Student: The target is a polymerase nucleotidyl transferase domain-containing protein from Aspergillus, possibly just one domain of it: MAGLSDNVLRAALRAAAMALILSLQAMPELRGVHVAIIGGLAVQHYVGNRRRTSDVDVLLFSPDYSIDTRRIRKELVSRFSHLFMECADPLFFKYRHGDSTHLVQVDLIPQYLVCFGAAVRQTRLN

The starting design is an 88-residue minibinder: HNTAFIFVAIKIGSKVKPRLIELEFDEEDFIFDGELSEEEIKERAEKFAEKVAKKIPEDYDFKIVAAKDEKGKYYLVPRLYPKGEEEQ

Predicted complex (target, then binder):
């Protein structure tokens, strides 16, 4: 299949995000880890006029900065093999659409260094 | 065409019921390069917060957290929580 329609791409990203939220929450060793999931980043795909398929970036933050992404990858593949696989280096979520399976690349990024702690208070004004 | 989706930021093991909240933004609104002063980061976070406030469900409040990866790229991430329950 040469490419995904915008609707199928969004559905794949949404499915990957939900699968990741549920799978990571099932890992008691990750208690206290903050997770943010970003999908569909185009900036990484414009270098050299290349086009990449859908990606999901999983931002992982821990106060002690000791997140073991290799172990997390192994647990995702072993415990949820119907959803995740590794192929060479990348981790993939397997999105089933009809009789086809589409691969969504999953990047685990353990680098939430809070250098400034710039939290914006709620903007609810009196 | 440089948009991206931010799916809910959560803390693993929190009592907050997981809910997939999909927010679509221009990448330039919440991802940026370069060395920025604290004042510049706060200004960008305030602008992004206005956009987030228009899209989040009514039963949620949020804070914008600024994070920096090892490559020096900044991310503005909304951390959502139900109204009346601030993150501790």

How does it sit?

Tutor: All structures and binding changes here are computed, not measured. The binder's first two strands form backbone hydrogen bonds along the target's Gly32 to Gly39. Binder Phe5, Phe7, Ile10 and Ile12 lie against the neighboring helix, where binder Glu22 and Glu24 form salt bridges to arginines.

Student: Which direction does binding move with K11P?

Tutor: Downward, in the prediction. Binder Lys11 touches target Gly32 and His34, while proline keeps only His34. Proline lacks a backbone NH and may distort a strand that pairs with the target.

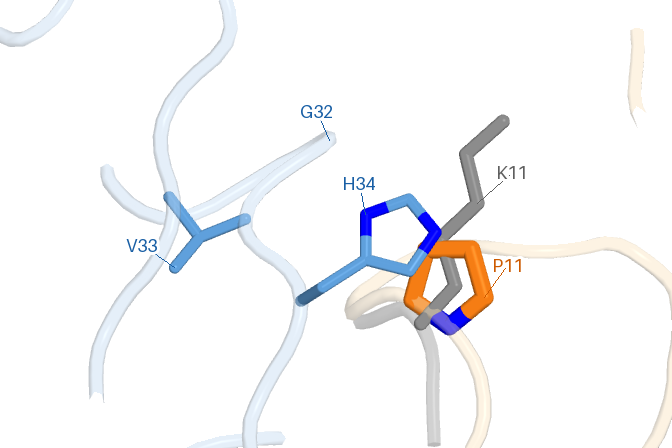
K11P near target Gly32, Val33 and His34, with the old side chain gray, the new one orange and target residues blue. Only one of the repeated predictions is pictured each time, with dashes for its possible hydrogen bonds; a bond that most other predictions lack is treated as absent in the text.

Student: Would I64Y disrupt binding?

Tutor: No, predicted binding looks undisturbed. In the binder's fourth strand, Ile64 grazes target Ala118 and Ala119. Tyrosine makes a backbone hydrogen bond with Ala118 and rests against target Val120, without a net benefit.

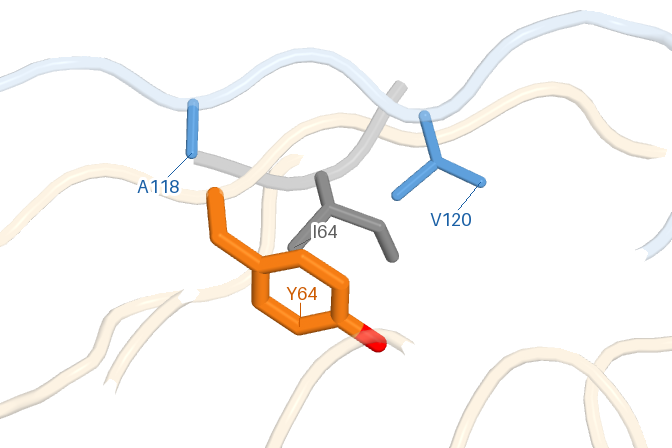
I64Y near target Ala118 and Val120.

Student: Before I order F62Y with Y75L, does the pair hurt binding?

Tutor: Yes, binding is expected to suffer. Binder position 62 only skims the target with either ring. In the fifth strand, binder Tyr75 covers target Ile38 and Leu59, but leucine reaches only Leu59. That lost coverage may matter, though neither substitution is isolated.

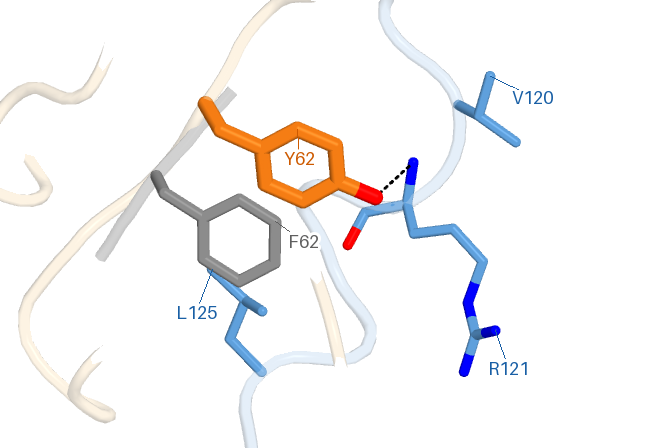
F62Y near target Val120, Arg121 and Leu125.

Student: Could K11P with F48L weaken the interaction?

Tutor: Yes, it is predicted to. Proline again gives up target Gly32, while position 48, in the binder's helix, has no lasting target contact either way. Proline is the likelier cause, since it does harm alone.

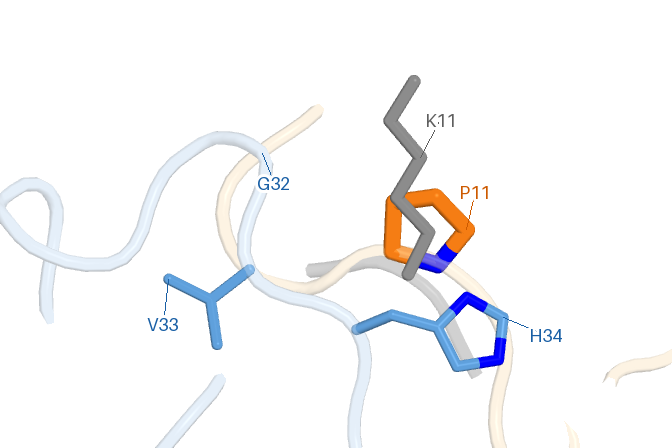
K11P beside target Gly32, Val33 and His34.

Student: Does the binder bind better with A4V and A67R?

Tutor: No, worse, as modelled. Binder position 4 leaves target Leu41, while Arg67 reaches target Ile109, where alanine only brushed Tyr112 and Leu113. The whole binder shifts, perhaps to accommodate the added bulk, and either substitution could be responsible.

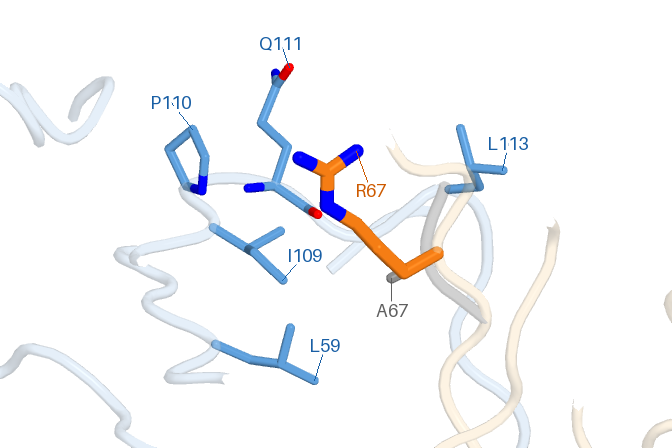
A67R near target Ile109, Gln111 and Leu113, with the old binder laid onto the new pose.

Student: Would the E38Y mutant bind weaker than the best design so far, or stronger?

Tutor: Probably neither; the predictions are roughly equal. Glu38, in the binder's helix, has no stable partner on the target. Tyrosine finds target Cys115, apparently to little effect, so the starting design stays.

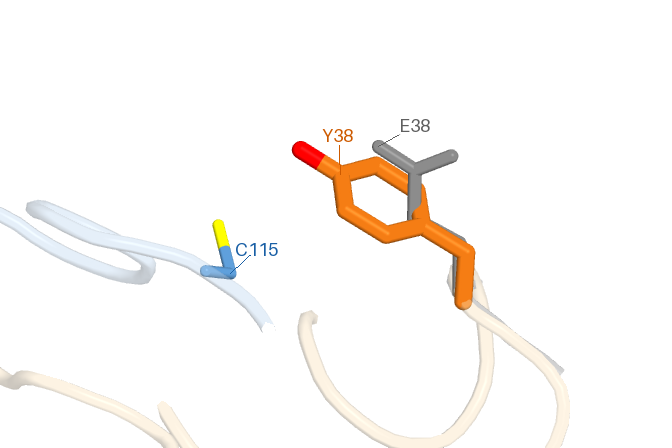
E38Y near target Cys115, with the old binder laid onto the new pose.

Student: Which way does binding move with Y81W?

Tutor: Upward, by the computation. Neither ring holds a consistent target contact from this fifth-strand position, so direct contacts don't explain it. Elsewhere, binder Lys63 gains target Phe116 and binder Asp69 gains target Ile109, suggesting an indirect effect. Y81W is carried forward.

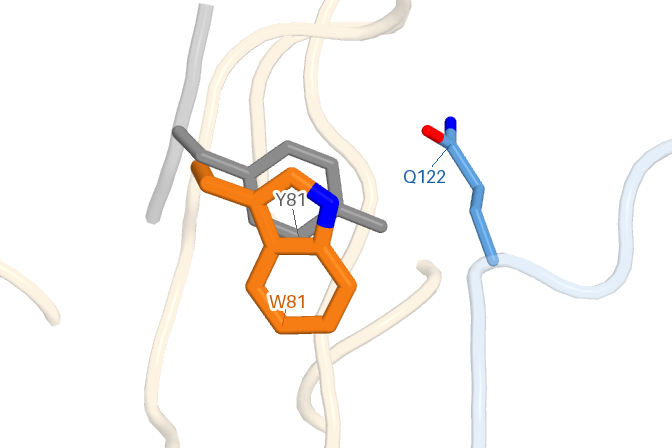
Y81W near target Gln122.

Student: Would adding A67L and R79Q disrupt binding?

Tutor: No, they enhance predicted binding. Binder Ala67 now touches target Phe61 and Gln111; leucine keeps both and adds Leu113, plausibly filling a hydrophobic patch better. Binder Gln79 hydrogen-bonds to target His34, which arginine was just leaning on. The credit can't be divided, and both join Y81W in the best design so far.

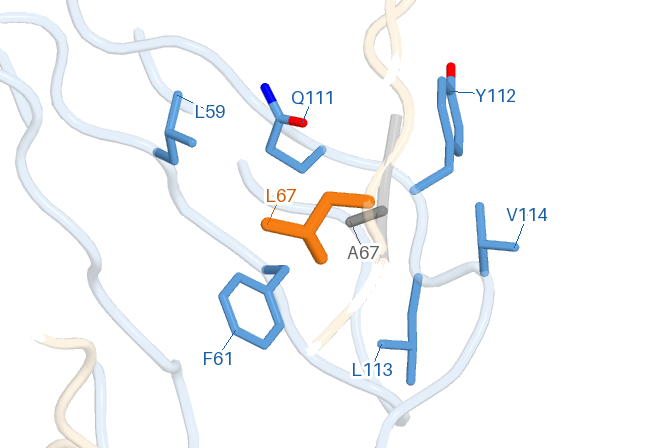
A67L near target Phe61, Gln111 and Leu113.

Student: Before N2H goes on the order sheet, does it hurt binding?

Tutor: No, it is predicted to be essentially neutral, and isn't kept. Neither asparagine nor histidine in this binder loop stays in touch with the target.

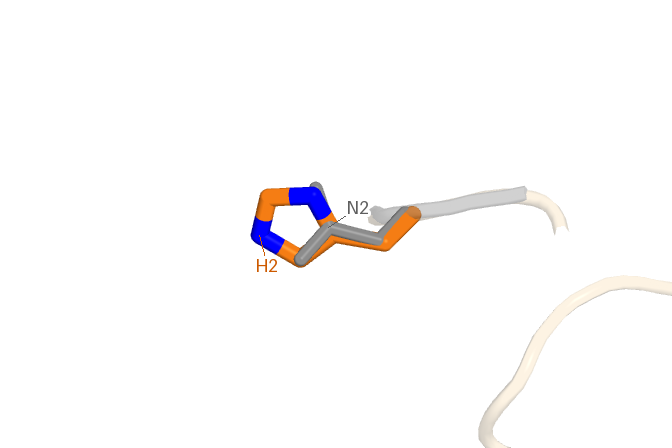
N2H, with no target residue close enough to draw.

Student: Could V65K weaken the interaction?

Tutor: Yes, weakening is expected. Binder Val65 sits against target Phe61 and Phe116. Lysine keeps Phe116 and hydrogen-bonds to target His34, but loses Phe61. A charged side chain probably suits this aromatic patch poorly, even with a new hydrogen bond.

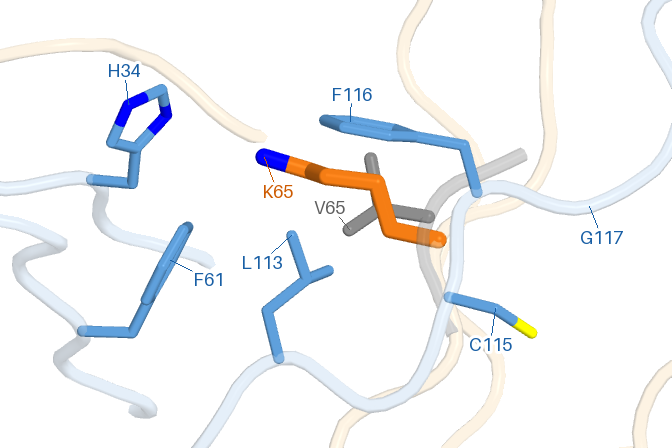
V65K near target His34, Phe61 and Phe116.

Student: Is binding better with A49I?

Tutor: No, it is predicted to be far worse. Ala49, in the binder's helix, lightly touches target Ala119 and Arg121. Isoleucine presses on target Val120, the binder moves, and its Ala45 and Glu46 lose their packing on target Ala118 and Ala119. There seems to be room only for something small.

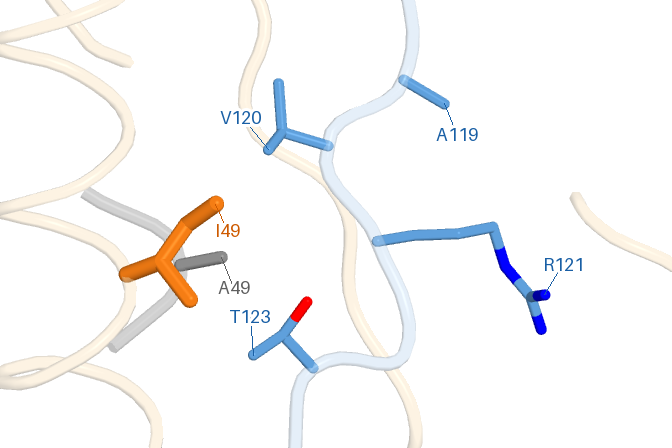
A49I near target Ala119, Val120 and Arg121.

Student: Would a mutant with N2H and K11P bind weaker or stronger?

Tutor: Weaker, the prediction says. Binder position 2 remains unengaged, and Pro11 once more loses target Gly32. Since N2H alone looks neutral, this points to the proline.

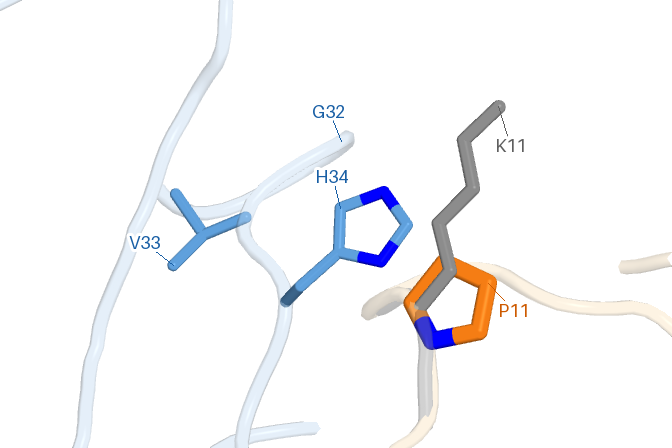
K11P with target Gly32, Val33 and His34.

Student: Where does E38K take binding?

Tutor: Nowhere; computed binding stays flat. The binder's glutamate holds no regular target contact and lysine merely grazes target Val114. Like the tyrosine mutant, this suggests a tolerant position.

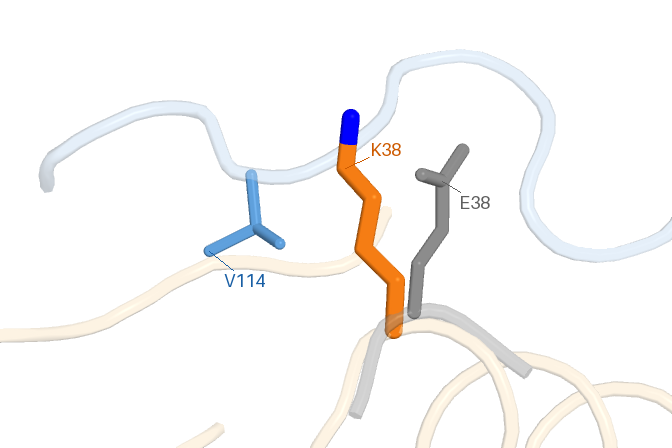
E38K near target Val114.

Student: Would T3K with I41L disrupt binding?

Tutor: No, modelled binding looks undisturbed. Binder position 3 stays at the fringe, near target Gly40. Binder Leu41 meets target Val114 more fully than isoleucine does, but binder Ala66 and Tyr74 stop packing there, so the changes may cancel.

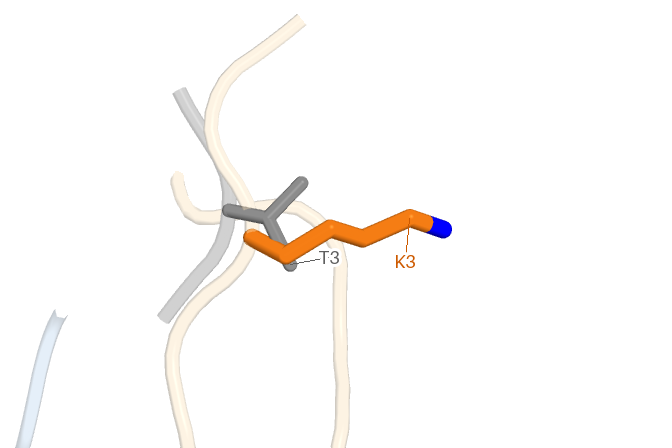
T3K, with no target residue near enough to show.

Student: Before I order A4D with K11F, do they hurt binding?

Tutor: Yes, predicted binding suffers badly. Binder Ala4 only skims target Ile38 and Gly39, whereas aspartate forms a salt bridge with target Arg52. Binder Phe11 trades target Gly32 and His34 for Val35. Meanwhile, binder Phe5 and Phe7 lose their backbone hydrogen bonds to target Gly39 and Ile37. The broken strand pairing probably outweighs the salt bridge, though either substitution could cause it.

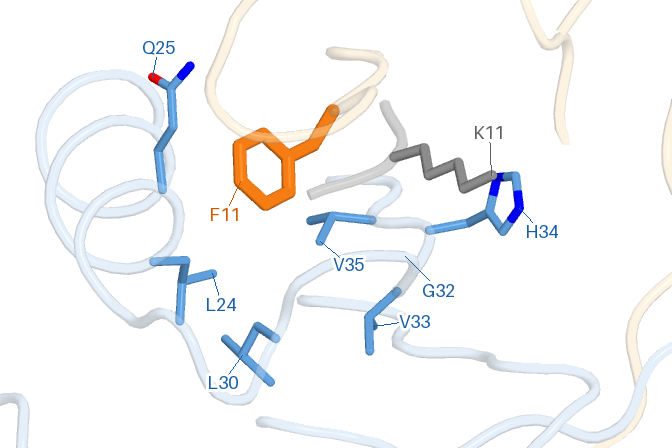
K11F near target Gly32, His34 and Val35.

Student: Could I12V weaken the interaction?

Tutor: Unlikely; it is expected to stay similar. Shortening binder Ile12 gives up packing on target Leu24, Gln25, Val33 and Val35, keeps Leu30 and adds Arg31. The backbone bonds to target Gly32 and Val33 survive, which may explain the tolerance.

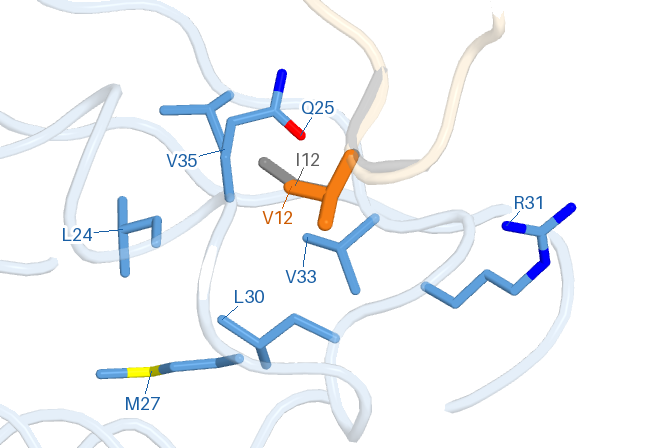
I12V near target Leu24, Leu30, Arg31 and Val33.

Student: Does F5V make it bind better?

Tutor: No, about the same, as predicted. Binder Phe5 lies against target Arg10, Leu13 and Leu41. Valine loses those contacts but retains the backbone bond to target Gly39, again suggesting that pairing matters more than bulk.

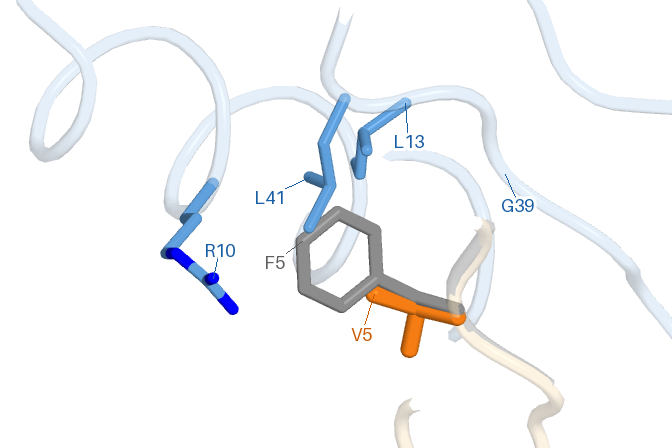
F5V near target Arg10, Leu13, Gly39 and Leu41.

Student: Would the A9G mutant bind weaker than the best design so far, or stronger?

Tutor: Probably neither; they are computed to be roughly equal. In this binder loop, alanine and glycine alike only brush target Val35 and Ala36, so the methyl group seems dispensable.

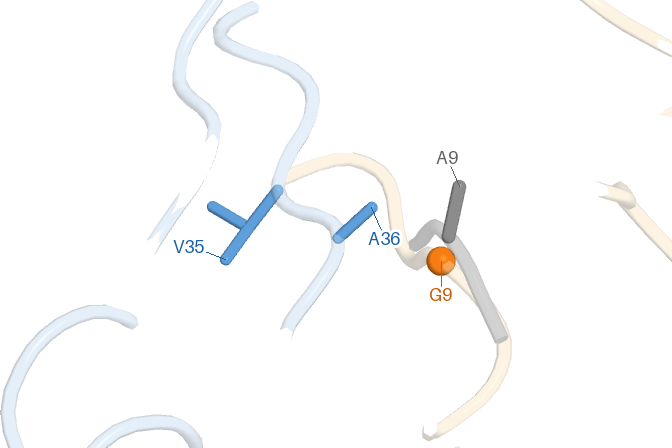
A9G near target Val35 and Ala36.

Student: Which design is best overall?

Tutor: The one carrying A67L, R79Q and Y81W: HNTAFIFVAIKIGSKVKPRLIELEFDEEDFIFDGELSEEEIKERAEKFAEKVAKKIPEDYDFKIVALKDEKGKYYLVPQLWPKGEEEQ

It is predicted to bind far better than the start, with a confidently modelled interface. Its fourth strand forms backbone hydrogen bonds along target Tyr112 to Arg121, and its Trp81 now rests on target Gln122.

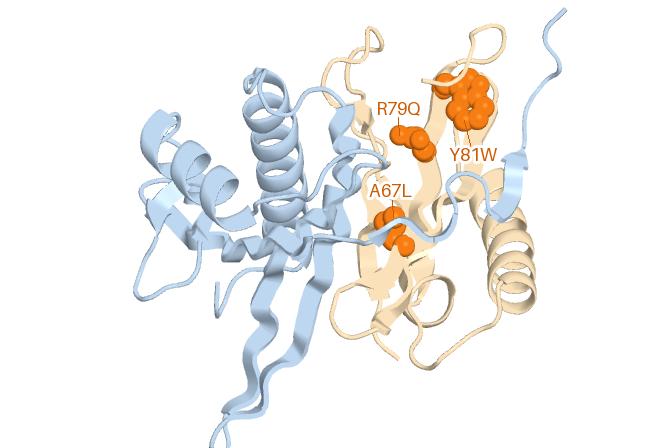
The final complex, with the target pale blue, the binder pale orange and side chains that differ from the start as orange spheres.

Student: So what does this target want from a binder?

Tutor: The predictions favor backbone pairing along two stretches: binder positions 5, 7, 10 and 12 with target Gly32 to Gly39, and binder positions 62, 64, 66 and 68 with target Tyr112 to Arg121. With that pairing intact, valine is tolerated at either 5 or 12.

They also favor hydrophobic side chains at binder 65 and 67, against target Phe61, Leu113 and Phe116, along with tryptophan at binder 81 and a small residue at 49. The evidence for binder Leu67, a hydrogen-bonding Gln79 and an aromatic Tyr75 comes only from paired substitutions. Binder Glu22 and Glu24 complement target Arg14 and Arg10, though no mutant tests them.

On the binder, the predictions argue against proline at 11, lysine at 65, bulk at 49, and the pairs A4V with A67R and A4D with K11F. A new contact seems a poor trade when it comes with lost strand pairing or a displaced binder.